The target is the Lon proteolytic domain of peroxisomal Lon protease homolog 2 from spinach (Spinacia oleracea).

Target sequence: VSNPGVSVGLVWTAFGGEVQFVEASVMAGKGELRLTGQLGDVIKESAQIALTWVRARAMELNLVATGEINLMEGRDIHIHFPAGAVPKDGPSAGVTLVTALVSLLSQKRMRADTAMTGEMTLRGLVLPVGGVKDKVLAAHRYGIKRVILPERNLKDLVEVPSAVLSNLEIIYAKRMEVLEQAFEGG

Starting minibinder sequence: GQAEIARQVRELFDLVGDMIDRDELIEEVLQRHLARAEDLLRRADASARGQLIYLLKAIRSLIRRARRAAQ

The two are predicted to dock like this:
């Protein structure tokens, strides 16, 4: 991905699976998180969970200096889900939101060949999601080579044609440490 | 034939999926599932090969995790 703060997700819509970009920016402010993209209540909650998880692990993620624990001091973060005219909801962007935030705050870019989906808890567990067949097919159509999927969605891969799976690397996620697999190495 | 292999592939996905869902990773059971998946891969045509390769990768990862938990 060309810029820090951008992550690539997979969503399931009435029209099938689609690639979903998530964009995050930081600016001077009073510690606010702003969300846009015609988002429903569930996805807004997912964004709060993602920010909380990142803030709680800021030292572990090398996002703050030793002794400094407030990521949001003096600044706001804005997260946007294009395309802005399409209503969006659901919990499956949790891992994608965390990745966008870590990408922004670490200034590391997400790999352009990778997409992800998964619901995330405050404890960093990655929960299964729906629409896996359609999401994997969408990743394939878009030219994605690596897909991060919840471990508990393994059984859904039986529905994906072998020809499609042969062209992909599937990375199973149980915990959010899978995040390391999403970033460029340097 | 291949219809029977496809049925066994689905069954194996379900069995491994159930172990994951219950967080009950028993190495002896996973080793038996691994052996089944390897046998199916030898006998499957192209329609199941991709699925079996990813199932094998998943089972091997689960075995490593089961071993770490036993330490």
């Amino acid at each position: 991905v060309s810029n820090p703060g951008v992550s690539v997700g997979l969503v399931w819509t009435a029209f099938g699976g689609e690639v979903q970009f998530v964009e995050a920016s930081v600016m001077a402010g009073k510690g606010e998180l702003r969300l846009t993209g015609q988002l429903g209540d569930v996805i807004k909650e997912s964004a709060q969970i993602a920010l909380t998880w990142v803030r709680a692990r800021a030292m572990e993620l090398n996002l703050v200096a030793t002794g400094e624990i407030n990521l949001m001091e003096g600044r706001d973060i804005h997260i946007h889900f294009p395309a802005g005219a399409v209503p969006k909801d659901g919990p499956s962007a949790g891992v994608t939101l965390v990745t966008a935030l870590v990408s922004l705050l670490s200034q590391k870019r997400m790999r352009a060949d990778t997409a992800m989906t998964g619901e995330m808890t405050l404890r960093g567990l990655v929960l299964p999601v729906g629409g896996v067949k359609d999401k994997v097919l969408a990743a394939h159509r878009y030219g994605i080579k690596r897909v991060i999927l919840p471990e508990r969605n393994l059984k859904d891969l039986v529905e994906v044609p072998s020809a499609v799976l042969s062209n992909l690397e599937i990375i199973y996620a149980k915990r959010m440490e899978v995040l390391e697999q999403a970033f460029e190495g340097g | 034939g291949q219809a029977e292999i496809a049925r066994q592939v689905r069954e194996l996905f379900d069995l491994v999926g159930d172990m994951i869902d219950r967080d009950e990773l028993i190495e002896e059971v996973l080793q038996r599932h691994l052996a089944r998946a390897e046998d199916l891969l030898r006998r499957a045509d192209a329609s199941a090969r991709g699925q079996l390769i990813y199932l094998l990768k998943a089972i091997r990862s689960l075995i490593r995790r089961a071993r770490r938990a036993a330490q």

All structures and binding effects described here are computed predictions, not laboratory measurements.

## Mutant 1: S47→Q and A48→L

One would expect the S47→Q, A48→L mutant to bind more weakly than the starting binder. Both positions lie in the binder's loop before helix 3. Position 47 hydrogen-bonds to target S162 through its backbone, so glutamine keeps that bond, while leucine at 48 only grazes S162, as alanine does. Elsewhere, binder F13 loses its packing against target K155, but new polar contacts also appear, leaving the cause unclear. The starting binder remains the working design.

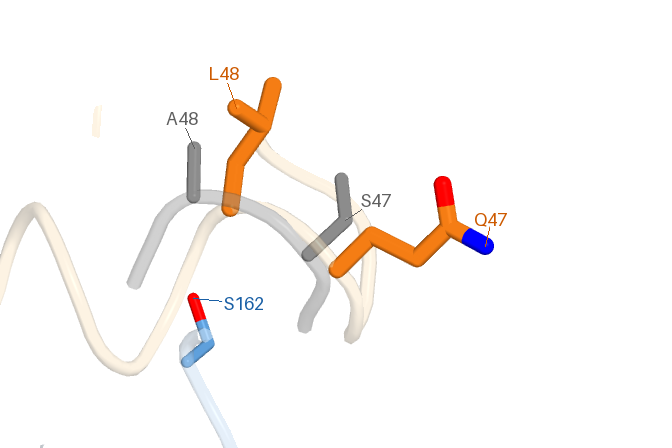
S47→Q and A48→L beside target S162, with old side chains in gray, new ones in orange and target residues in blue. Only one of the repeated predictions is pictured each time, with dashes for its possible hydrogen bonds; the discussion ignores those that don't recur across predictions.

## Mutant 2: D14→E and A58→L

Computed against the working design, D14→E with A58→L is negative for binding. Neither acid at position 14, on helix 1, makes a lasting target contact. On helix 3, leucine at 58 keeps alanine's contact with target Y172 and reaches target L154. However, binder F13 loses target L154 and K155, and binder I20 loses target R152. The larger side chain may gain its contact at helix 1's expense in this setting. Both edits are dropped.

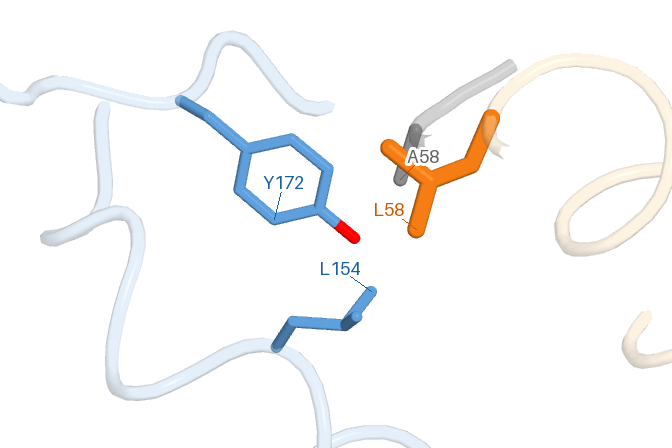
A58→L with target L154 and Y172.

## Mutant 3: D23→E and A48→K

When D23→E and A48→K are modeled, the stability of the complex is essentially unaffected. Glutamate is longer than aspartate but carries the same charge, and it preserves the salt bridge from loop position 23 to target K174. Lysine at 48 merely brushes target S162, like the alanine it replaces. The working design stays as it is.

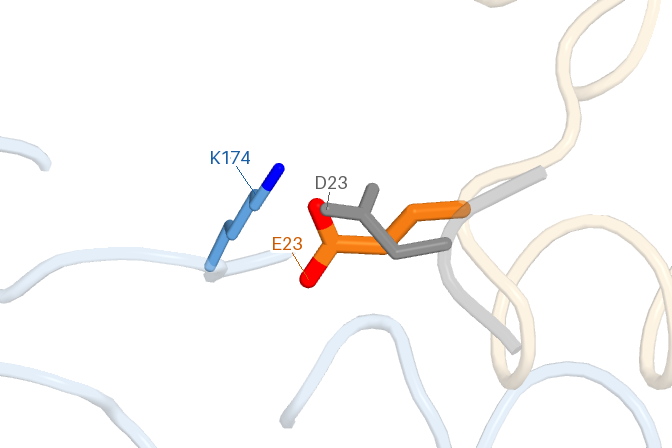
D23→E with target K174.

## Mutant 4: S47→Y and L62→N

As a result of S47→Y and L62→N, predicted affinity decreases sharply. In the working design, the backbone of S47 bonds to target S162, and L62 on helix 3 lightly touches target E151. The mutant cannot be placed reliably on the target, so its contacts are unknown. Tyrosine might crowd the loop, or asparagine, a poor helix former, might unsettle helix 3. Neither edit is kept.

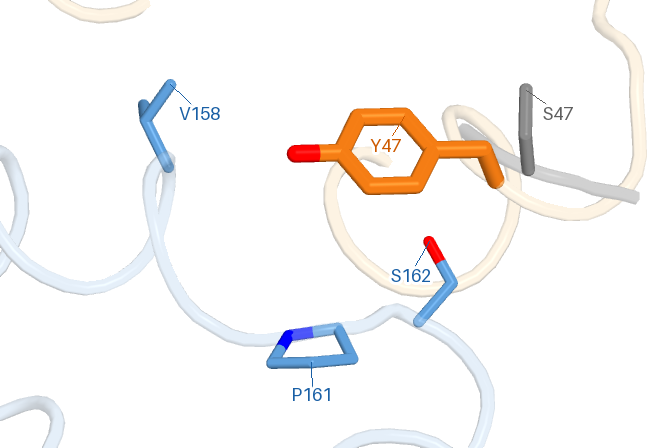
S47→Y with target V158, P161 and S162.

## Mutant 5: F13→L and I26→G

On this prediction, F13→L with I26→G would make binding weaker. The F13 ring on helix 1 spreads across target L154, K155, L157 and V158, whereas leucine reaches only L154 and V158. Loop position 26 has no stable target contact with either residue. Reduced coverage of this largely hydrophobic patch is a plausible cause, although binder Q51 also loses hydrogen bonds to target V158 and S162. The pair is discarded.

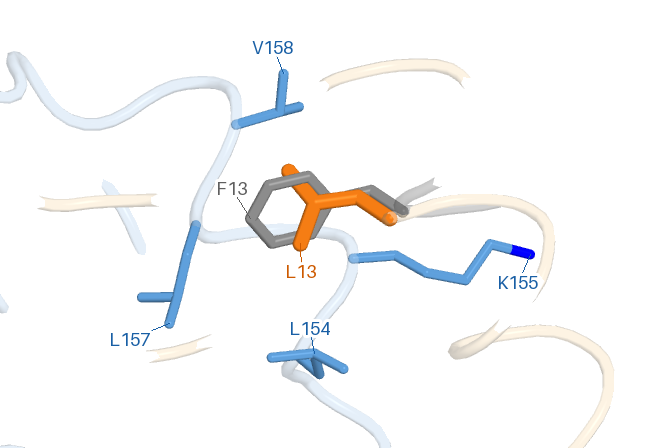
F13→L with target L154, K155, L157 and V158.

## Mutant 6: I20→Y and Q51→W

One would expect the I20→Y, Q51→W mutant to bind far more weakly than the working design. Binder I20, on helix 1, rests against target E151, R152 and L154. Binder Q51, on helix 3, hydrogen-bonds to the target backbone at V158 and V160 and lies against V158 and L165. Bulky aromatic rings may not fit these sites, but the mutant yields no trustworthy binding geometry in which to check. Both edits are set aside.

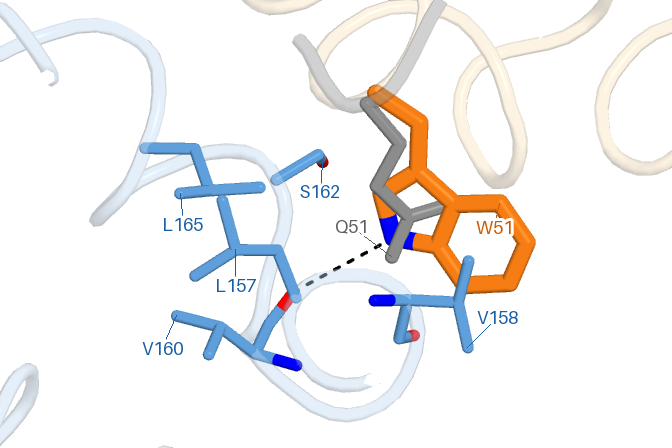
Q51→W with target L157, V158, V160, S162 and L165.

## Mutant 7: Q51→V and Y54→F

The computed effect of Q51→V with Y54→F, relative to the working design, is negative for binding. Valine still touches target V158, but its side chain cannot hydrogen-bond to the target backbone. Phenylalanine at 54, on helix 3, keeps tyrosine's packing against target L165 and I170 and adds L157 and Y172, yet lacks the hydroxyl that bonds to the backbone of target L168. Extra hydrophobic contact apparently fails to repay the lost hydrogen bonds, and the working design is unchanged.

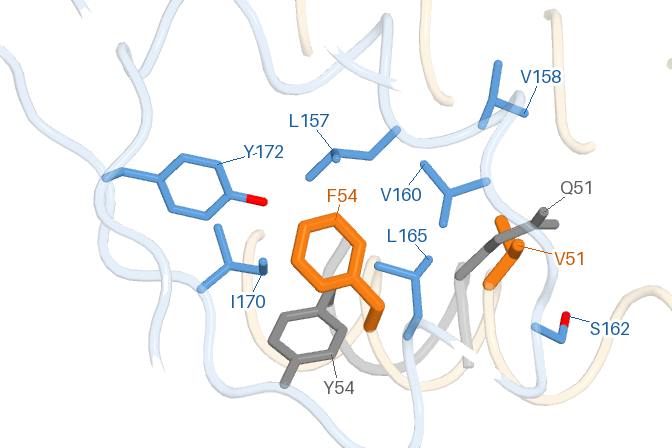
Q51→V and Y54→F with target L157, V158, V160, S162, L165, I170 and Y172.

## Mutant 8: L15→E and A58→L

When L15→E and A58→L are modeled, the complex is destabilized. In the working design, A58 sits against target Y172, while L15 on helix 1 makes no persistent target contact. The mutant's placement is too uncertain to explain the loss. A charge at 15 could disturb the binder's own packing, or leucine at 58 could crowd its neighbors. Neither edit goes forward.

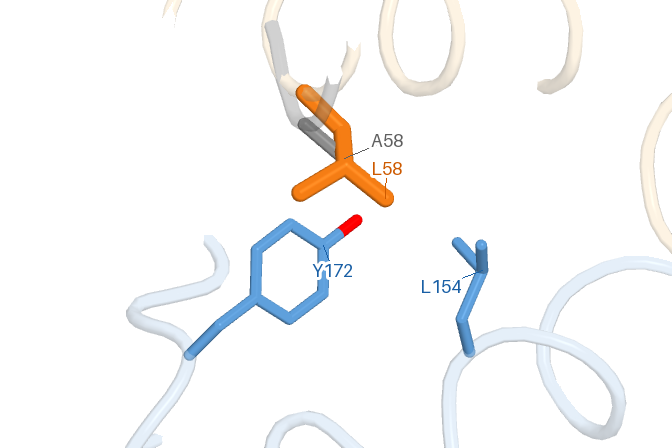
A58→L shown with target L154 and Y172.

## Mutant 9: S47→Q and A58→W

With S47→Q and A58→W, predicted affinity roughly holds. The backbone bond from position 47 to target S162 survives. Tryptophan at 58 trades alanine's contact with target Y172 for target L154 and K155, while binder F13 and I20 both lose L154. The large ring seems to redistribute packing without improving it, so the working design stands.

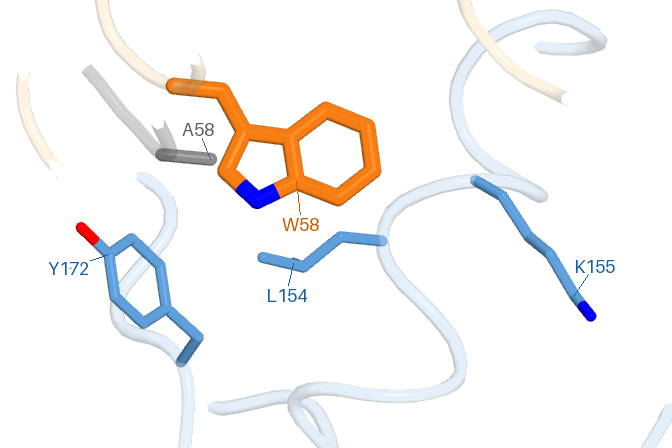
A58→W with target L154, K155 and Y172.

## Mutant 10: D14→E and Y54→Q

On this prediction, D14→E with Y54→Q would make binding much stronger. Glutamine at 54 retains tyrosine's packing against target L165 and I170 and its bond to the L168 backbone. It adds a hydrogen bond to the backbone of target L165, and its own backbone bonds to target Y172. A flexible amide, able to both donate and accept hydrogen bonds, suits exposed backbone.

Binder E14 only skims target K155, so position 54 is the likelier source of the gain, although it is not tested alone. Both edits enter the working design.

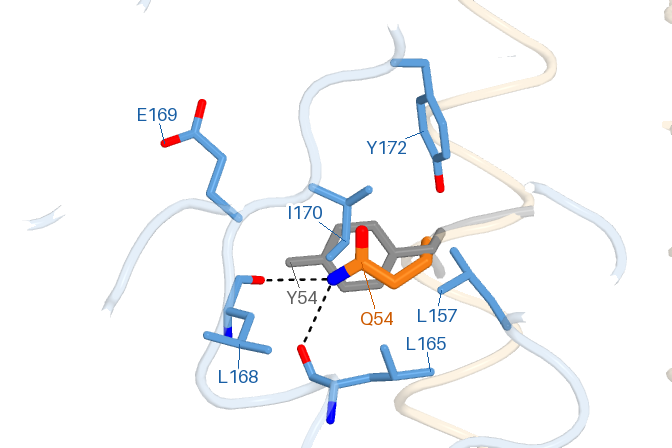
Y54→Q with target L157, L165, L168, E169, I170 and Y172.

## Mutant 11: D21→E and V29→E

One would expect the D21→E, V29→E mutant to bind about as tightly as the updated working design. On helix 1, D21 forms salt bridges with target R152 and K155. Glutamate keeps only R152, but binder E14 picks up K155, which may compensate. Position 29, on helix 2, has no settled target contact before or after. The edits are not adopted.

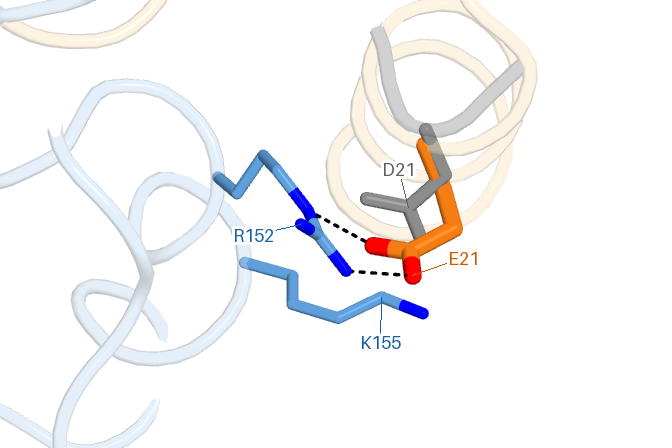
D21→E with target R152 and K155.

## Mutant 12: D21→E and A58→L

Computed against the working design, D21→E with A58→L is positive for binding. Here E21 keeps the salt bridge to target K155 and gives up R152, and binder E14 also pairs with K155. Alanine at 58 by now touches target L154 as well as Y172, and leucine extends that packing to target E151. Binder F13 loses target L157 but holds on to L154.

Mutants 2 and 8 also carry A58→L and fare worse, but they have tyrosine at 54 and different partner edits. The value of leucine therefore appears to depend on its surroundings. Both edits are carried forward.

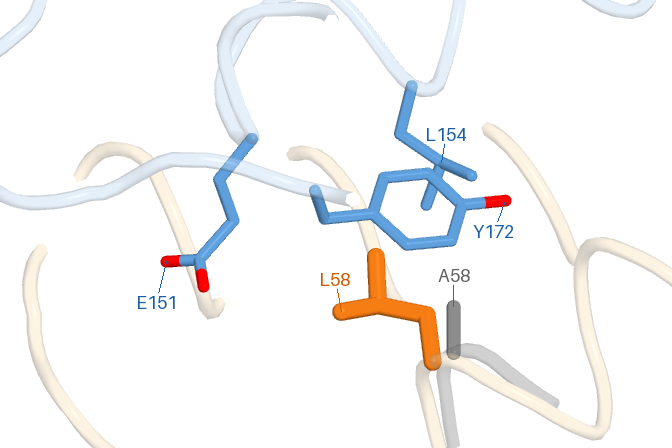
A58→L with target E151, L154 and Y172.

## Mutant 13: D18→T and Q51→M

When D18→T and Q51→M are modeled, the complex is strongly destabilized. In the current working design, D18 on helix 1 forms a salt bridge with target K155, which neutral threonine cannot make. Methionine at 51 lies against target V158 and L165 but forfeits glutamine's hydrogen bonds to target S162 and the V160 backbone. Either loss could matter, though the result fits the tryptophan and valine mutants in suggesting that position 51 needs its amide. The pair is rejected.

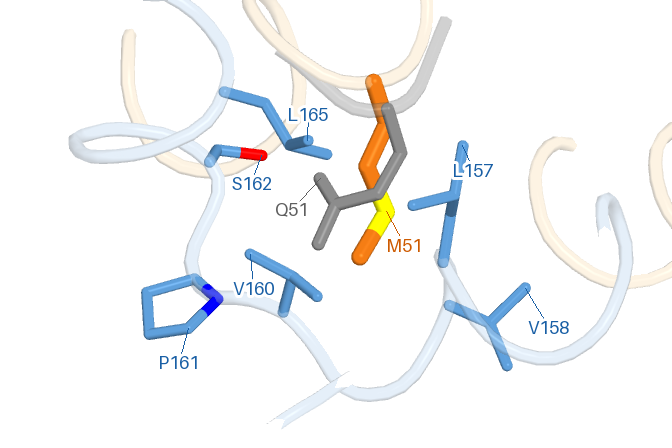
Q51→M with target L157, V158, V160, P161, S162 and L165.

## Mutant 14: I26→G and S61→Q

As a result of I26→G and S61→Q, predicted affinity increases slightly. Loop position 26 still makes no regular contact with the target. Glutamine at 61, on helix 3, just reaches target Y172, where serine has no consistent partner. These contacts do little to explain the small gain, though glycine might let the loop bend more easily. Both edits join the working design.

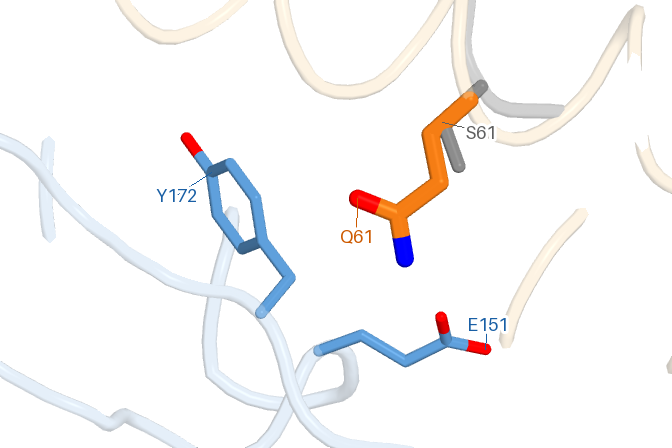
S61→Q with target E151 and Y172.

## Mutant 15: K57→W and L58→I

On this prediction, K57→W with L58→I would make binding much weaker. In the working design, K57 on helix 3 forms a salt bridge with target E169 and bonds to the I170 backbone, while binder L58 covers target L154 and Y172. The mutant docks differently, with W57 against target P87, K88 and D89 and I58 against target W12, T13 and A14. Losing lysine's hold on the target strand may contribute to the move. Neither edit is retained.

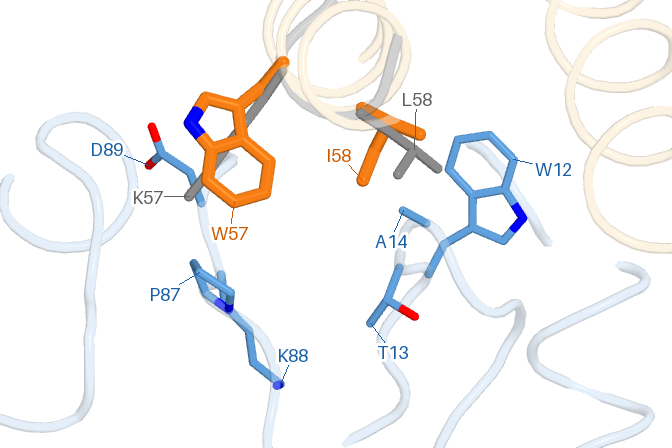
K57→W and L58→I, with the old binder laid onto the new pose, beside target W12, T13, A14, P87, K88 and D89.

## Mutant 16: V16→L and G50→N

One would expect the V16→L, G50→N mutant to bind far more weakly than the working design. On helix 1, valine's packing against target L154 fades to a glancing touch with leucine. On helix 3, asparagine keeps glycine's backbone bond to target S162, adds further bonds to it, and presses against target L165 and S166.

Meanwhile, binder R49 loses its bond to target S162, binder Q54 its bond to target L165, and binder K57 its salt bridge with target E169. A side chain at 50 may wedge the helix out of position. Both edits are dropped.

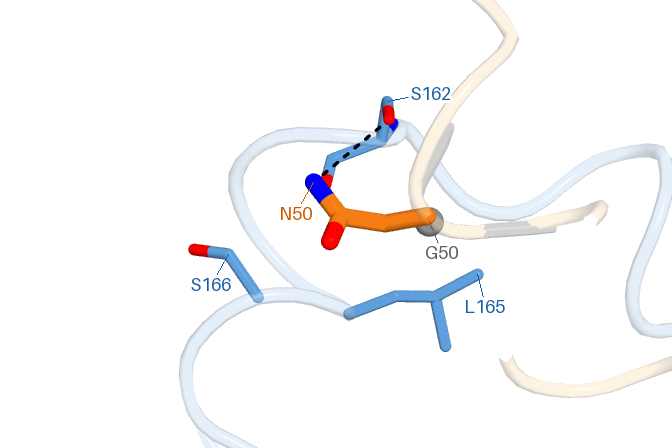
G50→N with target S162, L165 and S166.

## Mutant 17: G17→Q and S47→Q

The computed effect of G17→Q with S47→Q, relative to the working design, is about flat for binding. Glycine at 17, on helix 1, scarcely meets the target, whereas glutamine bonds to the backbone of target R152 and K155 and leans on K155. Binder E14 and D18 both lose their salt bridges to K155, which may cancel the benefit. Position 47 remains in marginal contact with target S162. The working design is unchanged.

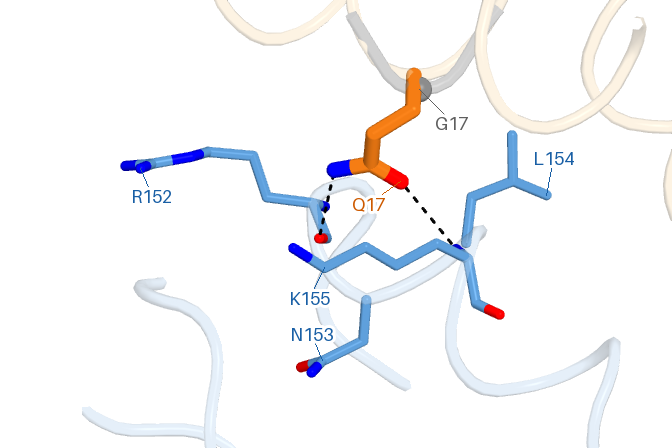
G17→Q with target R152, N153, L154 and K155.

## Mutant 18: L58→V and Q61→M

When L58→V and Q61→M are modeled, the complex is about as stable as before. Valine preserves leucine's contacts with target L154 and Y172, and methionine settles against Y172, which glutamine only brushes. Binder Q54 gains a hydrogen bond to target Y172 but loses those to the backbone of L165, L168 and I170. Gains and losses seem to balance, and the edits are not taken up.

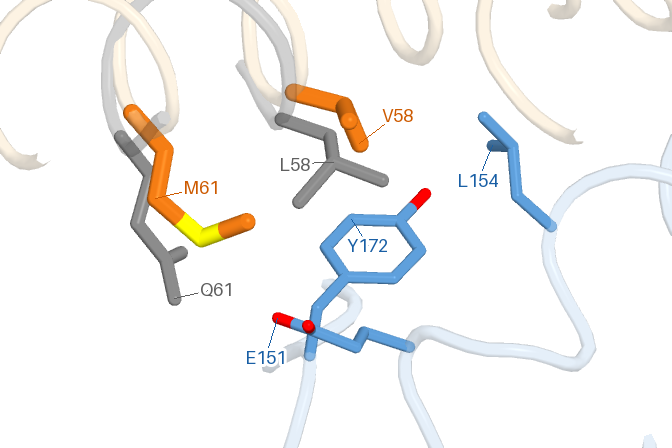
L58→V and Q61→M with target E151, L154 and Y172.

## The resulting design

The best design overall is mutant 14, which carries D14→E, D21→E, I26→G, Y54→Q, A58→L and S61→Q. It is predicted to bind far more tightly than the starting binder, and its interface is modeled with confidence.

Final sequence: GQAEIARQVRELFELVGDMIERDELGEEVLQRHLARAEDLLRRADASARGQLIQLLKLIRQLIRRARRAAQ

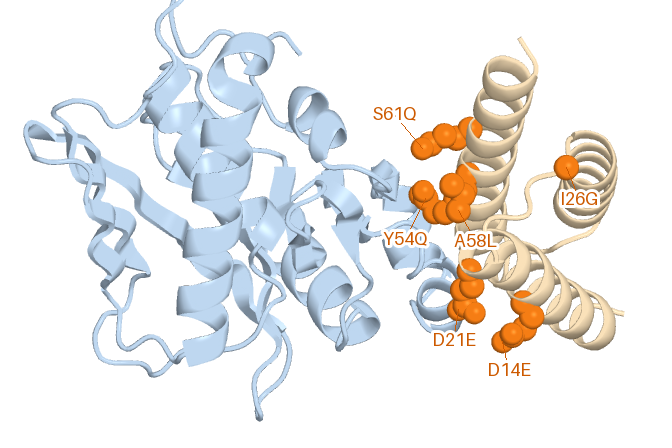
The whole final complex, with the target in pale blue, the binder in pale orange and side chains that differ from the start as orange spheres.

## What this target wants from a binder

Along binder helix 3, the predictions favor polar side chains that reach the target's backbone. Glutamine at 51 bonds to target V160 and S162, and glutamine at 54 to target L165, L168 and I170. Lysine at 57 adds a positive charge opposite target E169, while glycine at 50 probably lets the helix sit close to target S162.

Around target L154, they favor hydrophobic cover from binder F13, V16, I20 and L55, with a medium aliphatic residue at 58 that also meets target Y172. Leucine there is favored only in designs that have Q54. Charge pairs border this patch: binder E14 and D18 face target K155, either acid at 23 faces target K174, and binder R65 faces target E151.

Because the edits come in pairs, blame for any one is an inference. Still, the predictions argue against hydrophobic replacements for Q51, a smaller residue at 13, asparagine at 50, and large aromatics at 20, 47 or 57. They also give little reward for new contacts that displace those the binder already makes.